Substitutions in a nanobody directed at a bacterial DUF2007 domain-containing protein

The target is a bacterial DUF2007 domain-containing protein.

Target sequence: MAFSLFRVKYVPVYTAFDVNRAWIVQEKLLCNGIKASIEVESCTQADLCASKASYSVCVPGNKANKAKELLDK

Starting nanobody, numbered sequentially along the chain: EVQLVESGGGLVQAGGSLRLSCAASGFTLEYASTYWYRQAPGKEREWVAAIEKGLPPRYADSVKGRFTISRDNSKNTVYLQMNSLKPEDTAVYYCNVDDRDDNGYVDDYWGQGTQVTVSS

Predicted complex (target, then binder):
């Protein structure tokens, strides 16, 4: 089966320390026709990271402004 | 070389079930994020379900409780189990995989699609 390879830079538009918050944001973007992914970043700072990981909802760079406007509502 | 092959579509009566498969070669689905989209004639493609790298599945409201996305890492395949099918589920279903590198670039792969037709 044939497919298209397409490479796009994704940029964060929302970051949370609670994955459930990130999921709500991602789902809102997806349901409004904006592709969105979640990037998990482990804490790399210091000896103690009480929040552990951060969750960034990322979208294609050319959709970032539309995504941010949608999320401000 | 990367390939995504969808299968499992067909004609089914309302209330029936189908299981779609998206088999990947050329990369490992376990370390990628996989989405199902669908497109009905004359409509825009819409998101249906997602299984993100390292996270549990998510679903669009219109399919919650009826559809289940899953991944079999040993077969490098993602499935969409579709139960309680309705005529409005009629569409071409597409497997979409995003493979993200360390610099934030995403390789975005799409299958050719598989037709699902739900008759009343």
């Amino acid at each position: 089966m044939a497919f298209s390879l397409f490479r796009v830079k994704y940029v964060p538009v929302y970051t949370a320390f609670d994955v459930n918050r990130a999921w709500i944001v991602q789902e809102k973007l997806l349901c409004n026709g904006i592709k969105a992914s979640i990037e998990v970043e482990s804490c790399t700072q210091a000896d103690l990271c009480a929040s552990k990981a951060s969750y960034s909802v990322c979208v294609p760079g050319n959709k970032a402004n539309k995504a941010k406007e949608l999320l401000d509502k | 070389e990367v390939q995504l092959v969808e299968s499992g579509g067909g004609l089914v009566q309302a209330g029936g079930s189908l299981r779609l498969s998206c088999a990947a070669s050329g990369f490992t689905l376990e370390y990628a994020s996989t989405y199902w989209y669908r497109q009905a004639p004359g409509k825009e493609r819409e998101w249906v379900a997602a299984i993100e790298k390292g996270l549990p599945p998510r679903y669009a409201d219109s399919v919650k409780g009826r559809f289940t996305i899953s991944r079999d890492n040993s077969k490098n395949t993602v499935y969409l189990q579709m139960n309680s099918l309705k005529p409005e589920d009629t569409a071409v279903y597409y497997c979409n995989v995003d493979d993200r590198d360390d610099n934030g670039y995403v390789d975005d792969y799409w299958g050719q699609g598989t037709q699902v037709t739900v008759s009343s």

All structures and outcomes described here are computed predictions, and none has been measured.

Step 1 makes Tyr35→Glu in CDR1 and Glu52→Gln in CDR2 of the starting nanobody, the initial baseline. Tyr35 grazes target Gln26, Lys35, Ala36 and Ser37, while Glu52 hydrogen-bonds to that Gln26. In silico, the pair should lower affinity. No reliable binding geometry emerges, so the cause is unclear, and the baseline stays.

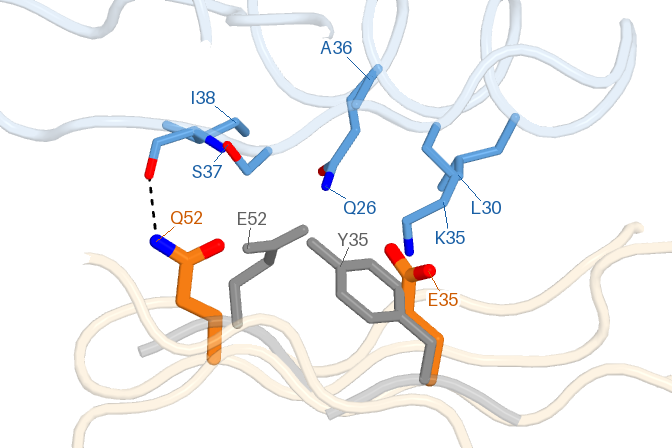
Tyr35→Glu and Glu52→Gln near target Gln26, Lys35 and Ser37, with old side chains in gray, new ones in orange and target residues in blue. Only one of the repeated predictions is pictured each time, with dashes for its possible hydrogen bonds; the text follows the consensus of the predictions, so the two can differ.

Step 2 changes CDR3 with Asn96→His, Gly104→Asp and Val106→Leu. Asn96 hydrogen-bonds to target Lys35. Gly104 and Val106 pair backbone to backbone with target strand residues Tyr10 and Val8, respectively, and Val106 also packs on Tyr10. Next to the baseline, the variant is predicted to bind worse, and it is dropped. Its placement is uncertain, though disturbed strand pairing is one possible cause.

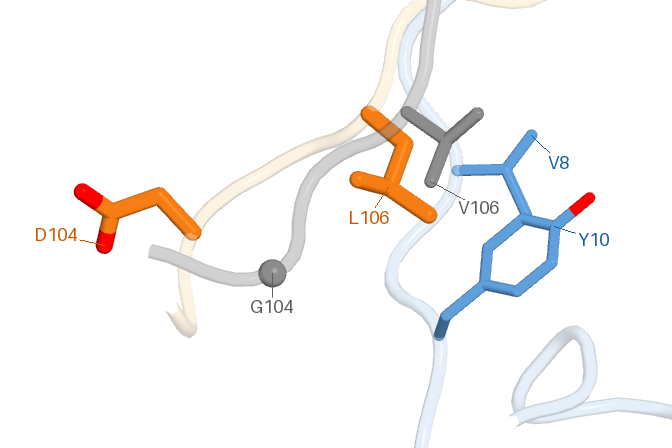
Val106→Leu and Gly104→Asp beside target Val8 and Tyr10.

Step 3 combines Leu55→Tyr in CDR2 with Arg100→Tyr and Asp101→Asn in CDR3. Leu55 lies against target Trp23 and Ile38, Arg100 touches target Cys58 and forms a salt bridge with Glu39, and Asp101 forms one with target Arg7. With the binder so modified, its predicted affinity falls, and the changes are discarded. There is no dependable model of the complex to show which is responsible.

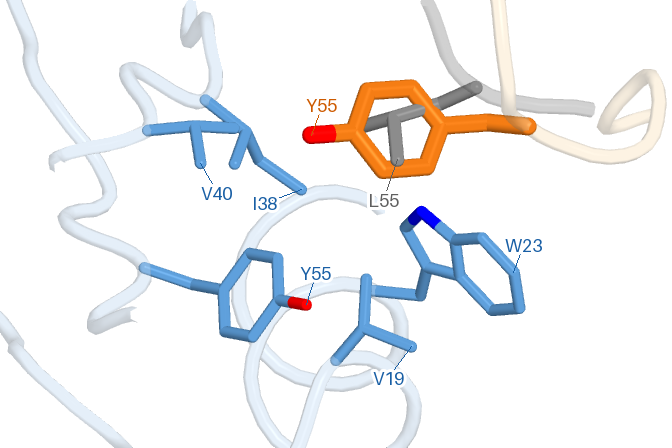
Leu55→Tyr among target Val19, Trp23, Ile38 and Val40.

Step 4 makes Glu52→Asp and Arg58→Ser in CDR2. Both old residues face the target helix, where Glu52 bonds to Gln26 and Arg58 packs on Trp23 and pairs with Glu27. If these go ahead, the baseline is expected to be roughly matched as a binder, so it is retained. Asp52 keeps the Gln26 bond, Ser58 touches and hydrogen-bonds to Trp23, and binder Tyr35 gains packing on target Leu30. The Glu27 salt bridge therefore seems replaceable.

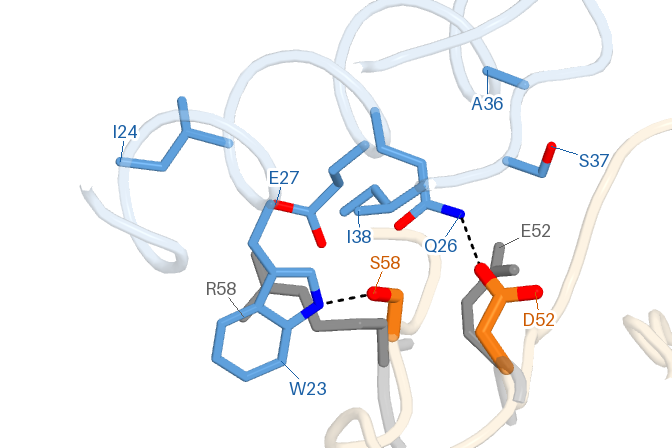
Glu52→Asp and Arg58→Ser near target Trp23, Gln26 and Glu27.

Step 5 introduces Leu55→Arg, Arg58→Lys and Gly104→Tyr. The old residues contact target Trp23 and Ile38, Trp23 and Glu27, and the Tyr10 backbone, respectively. With these substitutions, computed binding comes out far weaker than for the baseline, which stands. The variant cannot be placed with confidence. A charge on a hydrophobic patch and a bulky ring in place of glycine are both plausible costs.

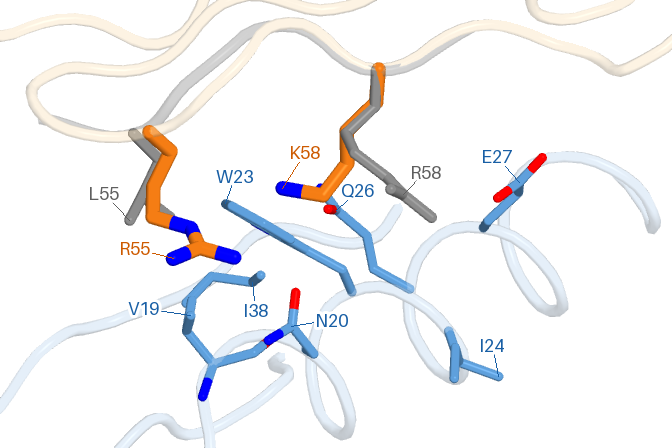
Leu55→Arg and Arg58→Lys, laid onto the earlier design's pose, near target Trp23, Glu27 and Ile38.

Step 6 tests Leu55→Met and Asp101→Thr, where leucine packs on target Trp23 and Ile38 and aspartate pairs with target Arg7. In silico, the two should leave affinity about unchanged, and neither is adopted. Met55 keeps the packing and also reaches target Val19, Thr101 only brushes Arg7, and binder Arg100 leaves target Cys58. A flexible hydrophobic chain appears acceptable at position 55, and the Arg7 salt bridge is either minor or compensated.

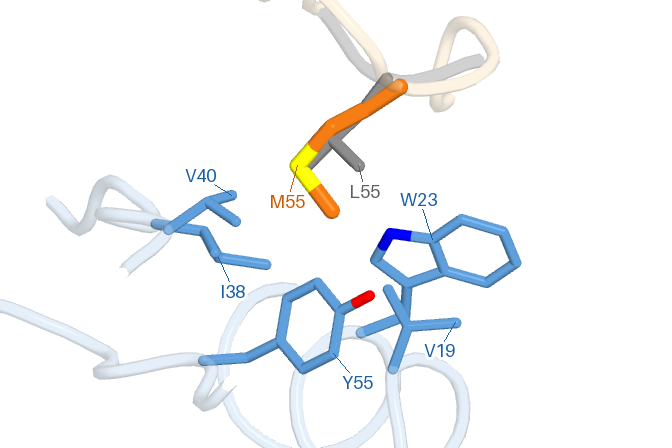
Leu55→Met among target Val19, Trp23 and Ile38.

Step 7 makes Tyr35→Ser, Asn96→Gln and Val106→Ser. Tyr35 lightly touches target Gln26 and Lys35 to Ser37, Asn96 bonds to that lysine, and Val106 lies along target Val8 and Tyr10. Next to the baseline, this variant binds worse in the prediction and is set aside. No trustworthy pose is found, although the serines offer much less nonpolar surface than the residues they replace.

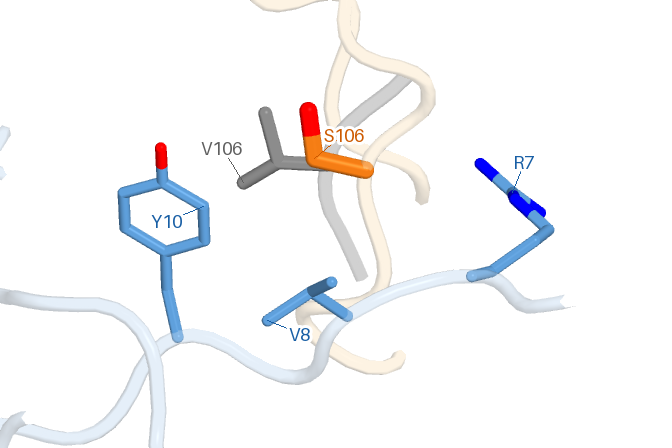
Val106→Ser beside target Arg7, Val8 and Tyr10.

Step 8 pairs Arg58→Asn with Asp98→Leu in CDR3. Arg58 rests on target Trp23 and forms a salt bridge with Glu27, while Asp98 forms one with target Lys35. Through these substitutions the binder's predicted affinity rises, and the variant becomes the baseline. Asn58 still packs on Trp23 and hydrogen-bonds to its backbone and to target Gln26. Leu98 packs on target Tyr10 and Lys35. Elsewhere, binder Glu52 settles against target Ser37 and Ile38, and Arg100 loses target Cys58. Short-range hydrogen bonds and nonpolar packing may be worth more here than the salt bridges, but the two substitutions cannot be credited separately.

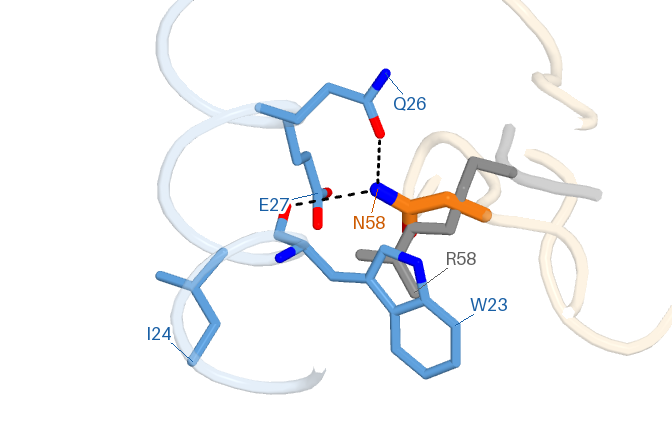
Arg58→Asn beside target Trp23, Gln26 and Glu27.

Step 9 makes Pro57→Leu in CDR2 and Asn96→Leu. Pro57 scarcely reaches target Trp23, and Asn96 hydrogen-bonds to target Lys35. If these go ahead, the baseline is predicted to be much the better binder, so it is kept. Leu57 remains peripheral, Leu96 packs on Lys35 without the hydrogen bond, and contact with target Val19 passes from binder Leu55 to Pro56. Since the histidine and glutamine variants also fared worse, position 96 may need the particular reach and polarity of asparagine.

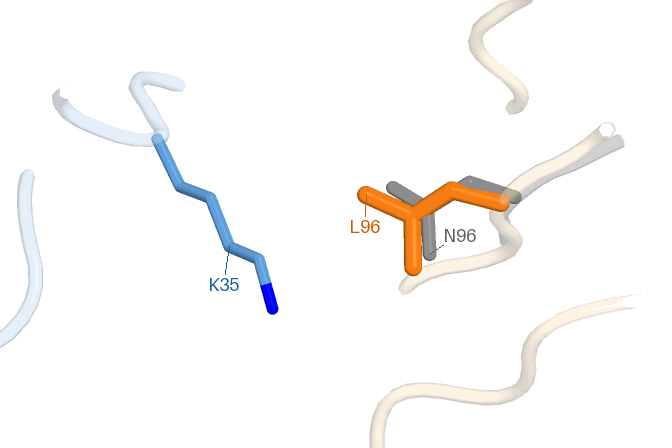
Asn96→Leu beside target Lys35.

Step 10 introduces Leu98→Gln and Gly104→Ile. Leu98 packs on target Tyr10 and Lys35, and Gly104 bonds to the Tyr10 backbone. With this pair, modelled binding comes out far weaker than for the baseline, and the variant is dropped. Gln98 trades the packing for a hydrogen bond to Tyr10, while Ile104 makes no persistent contact. Lost nonpolar contact and broken backbone pairing could each contribute.

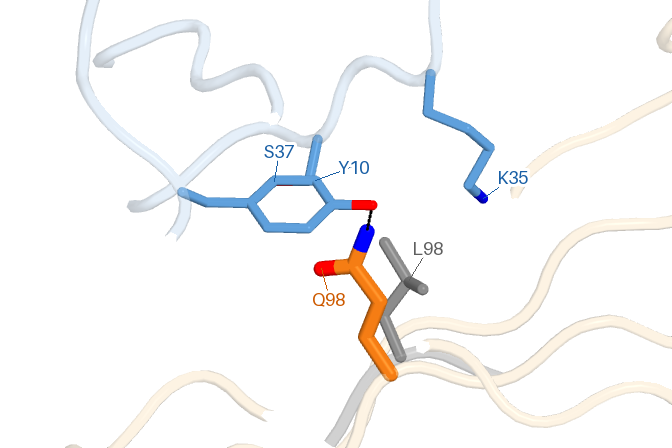
Leu98→Gln near target Tyr10, Lys35 and Ser37.

Step 11 tests Lys53→Pro in CDR2 and Arg100→Phe. Lys53 grazes target Val40, and Arg100 lies against target Glu39 in a salt bridge. In silico, the pair should raise affinity, and both are carried forward. Pro53 stays marginal, while Phe100 packs on target Tyr10 and Ser37. Covering this strand surface with a ring may outweigh the ion pair, though proline could also help by stiffening CDR2. The similar Tyr100 fared worse in step 3, perhaps because of its hydroxyl or the accompanying changes.

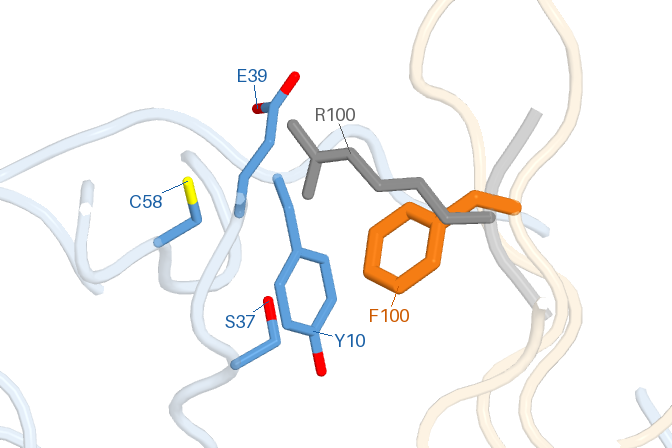
Arg100→Phe near target Tyr10, Ser37 and Glu39.

Step 12 combines Tyr31→Ser in CDR1, Pro57→Gly in CDR2 and Asn103→Asp in CDR3. Tyr31 has no lasting target contact, Pro57 brushes target Trp23, and Asn103 brushes target Lys9. Next to the baseline, the variant is predicted to bind better, and it takes over as the baseline. The new residues are just as peripheral, so their own contacts do not explain the gain. Binder Tyr35, Tyr37 and Leu98 pick up packing on target Lys35, while binder Leu55 loses target Tyr55, which suggests a small resettling of the interface.

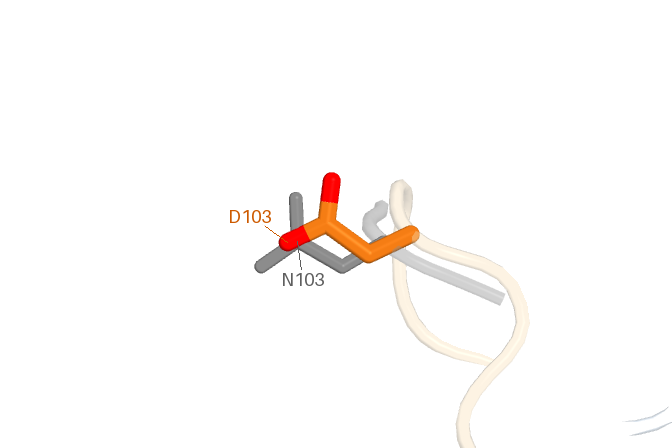
Asn103→Asp, with no target residue close enough to be drawn.

Step 13 makes Leu55→Lys and Gly104→Ala. Leu55 now sits on target Val19, Ile38 and Val40, and Gly104 pairs with the target's Tyr10 backbone. With the binder altered in this way, its computed affinity falls, and the baseline stays. Lys55 leaves the aliphatic patch for target Tyr55, whereas Ala104 keeps the backbone bond and adds packing on target Lys9. The vacated patch is the more visible cost, although every variant replacing Gly104 has also fared worse.

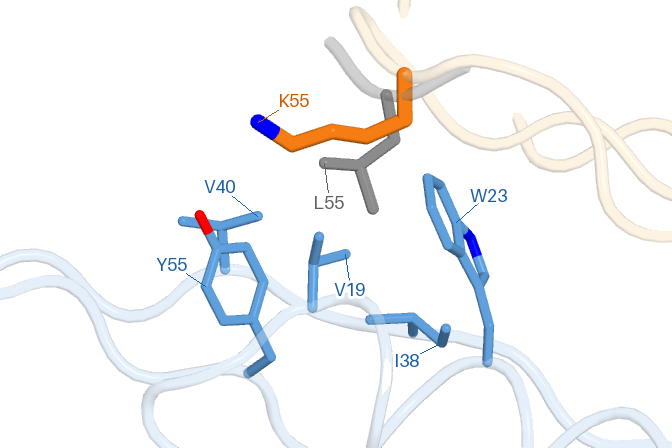
Leu55→Lys near target Val19, Ile38, Val40 and Tyr55.

Step 14 introduces Leu55→Arg and Tyr59→Lys in CDR2. Leu55 covers target Val19, Ile38 and Val40, and Tyr59 is barely in reach of target Glu27. If these go ahead, the baseline is expected to be by far the better binder, and it is retained. Arg55 packs on and hydrogen-bonds to target Tyr55, while Lys59 stays marginal. As with lysine, the charged chain leaves the patch, which suggests that contact with target Tyr55 is a poor substitute.

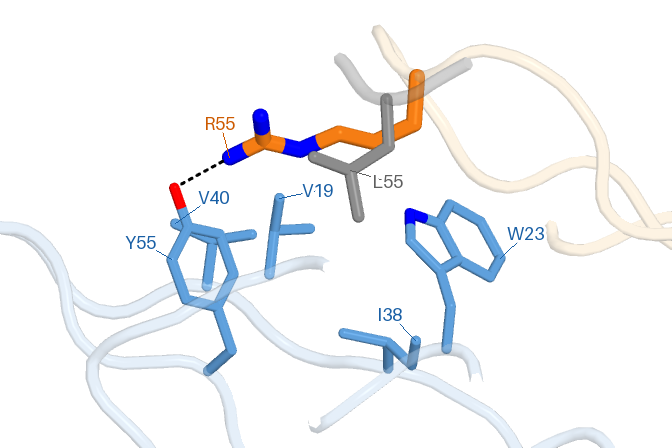
Leu55→Arg near target Val19, Ile38, Val40 and Tyr55.

Step 15 pairs Asp101→Trp with Val106→Leu. Asp101 forms a salt bridge with target Arg7, and Val106 packs on target Val8 and Tyr10 while bonding to the Val8 backbone. With these substitutions, predicted binding comes out weaker than for the baseline, and neither is kept. Trp101 packs on Arg7, but the salt bridges from both position 101 and binder Asp107 disappear. Leu106 keeps the backbone bond and Tyr10 contact but stops packing on Val8. Losing both ion pairs may matter, as may the loss of valine's strand-favoring branched shape.

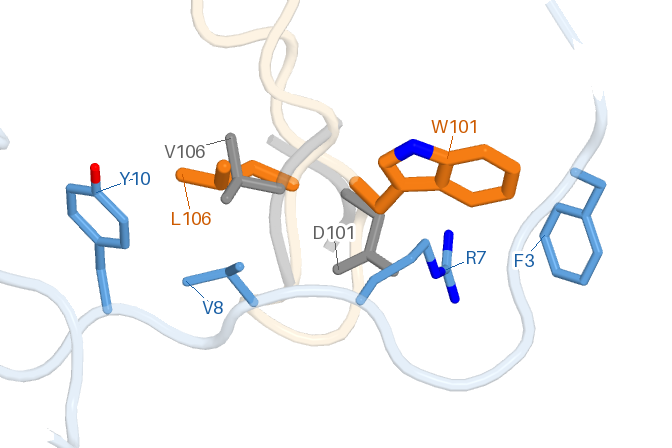
Val106→Leu and Asp101→Trp near target Arg7, Val8 and Tyr10.

Step 16 makes Tyr35→Arg and Asn58→Tyr. Tyr35 packs on target Leu30 and Lys35 and bonds to the Ala36 backbone. Asn58 packs on target Trp23 and bonds to its backbone and to Gln26. In silico, the pair should lower affinity sharply, and it is discarded. Arg35 retains only the Ala36 bond, while Tyr58 touches Trp23 and Glu27 and bonds to the latter instead. Binder Tyr37, Asn96 and Leu98 all lose target Lys35, and new contacts from binder Asp108 to that lysine and Leu55 to target Tyr55 evidently do not compensate. A positive charge beside the lysine may disrupt its surroundings.

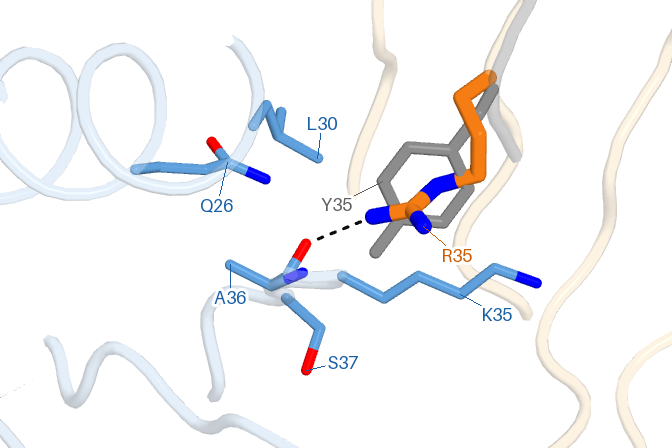
Tyr35→Arg near target Leu30, Lys35 and Ala36.

Step 17 tests Ser33→Thr and Tyr35→Pro in CDR1 with Tyr109→Phe in CDR3. Ser33 grazes target Ser37, Tyr35 engages target Leu30, Lys35 and Ala36, and Tyr109 has no regular contact. Next to the baseline, the variant is modelled as binding far worse and is dropped. Thr33 packs on Ser37 and Phe109 stays clear of the target. Pro35 loses the tyrosine's contacts, and binder Tyr37 and Leu98 come away from Lys35. The Tyr35 ring probably helps organize this region, consistent with the glutamate, serine and arginine variants.

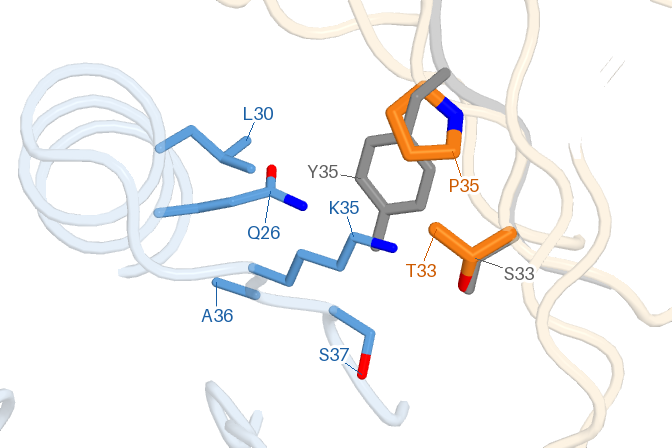
Tyr35→Pro and Ser33→Thr near target Leu30, Lys35 and Ser37.

Step 18 introduces Pro56→Ser in CDR2 and Tyr109→Glu. Pro56 rests on target Trp23, and Tyr109 makes no stable contact. Through these substitutions the binder's predicted affinity holds about steady, so the baseline stays. Ser56 still packs on Trp23 and Glu109 remains off the interface, suggesting some tolerance at both positions.

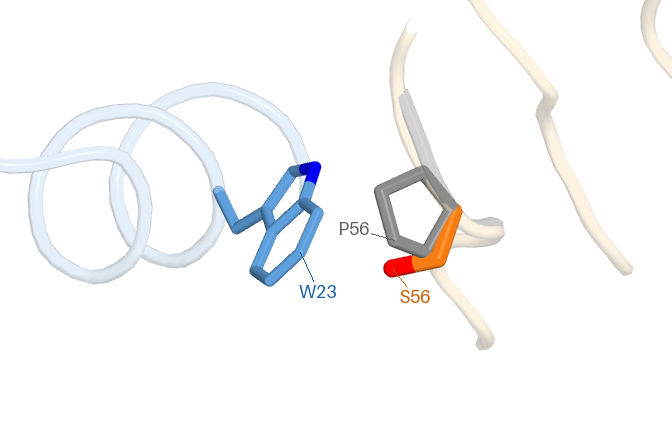
Pro56→Ser beside target Trp23.

The best design overall is that of step 12, carrying Tyr31→Ser, Lys53→Pro, Pro57→Gly, Arg58→Asn, Asp98→Leu, Arg100→Phe and Asn103→Asp. It is predicted to bind far better than the starting nanobody, with a confidently modelled interface.

Final sequence: EVQLVESGGGLVQAGGSLRLSCAASGFTLESASTYWYRQAPGKEREWVAAIEPGLPGNYADSVKGRFTISRDNSKNTVYLQMNSLKPEDTAVYYCNVLDFDDDGYVDDYWGQGTQVTVSS

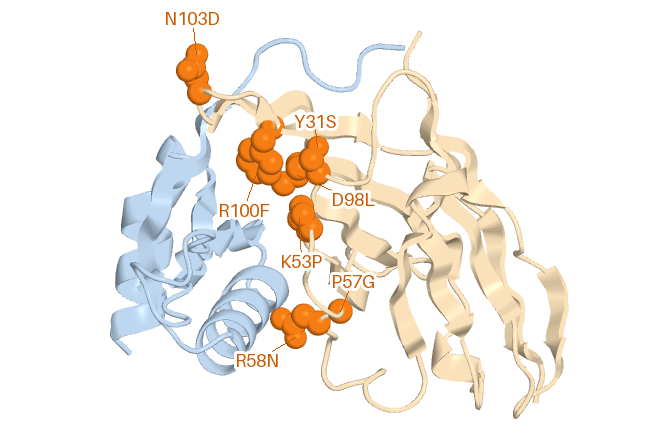
The final complex, with the target in pale blue, the binder in pale orange and side chains that differ from the start as orange spheres.

Because substitutions were always tested together, the preferences at single positions are inferences. Along target Arg7 to Tyr10, the predictions favor backbone pairing through binder Gly104 and Val106, packing by Tyr105, nonpolar Leu98 and Phe100 against Tyr10, and acidic residues at 101 and 107 near Arg7. Around target Lys35, they favor the binder's Tyr35 and Tyr37 rings and Leu98, with a hydrogen bond from Asn96 and a salt bridge from Asp108.

On the target helix, the favored binder has a small polar residue at 58, preferably asparagine, facing Trp23 and Gln26, and an acidic residue at 52 bonded to Gln26. Framework Trp47, which was never varied, covers target Glu27, Leu30 and Cys31. The patch of target Val19, Ile38 and Val40 calls for leucine or methionine at binder position 55. The predictions disfavor positive charge at 55, long or bulky side chains at 58, a polar replacement for Leu98, and any of the tested replacements for binder Tyr35, Asn96, Gly104 or Val106.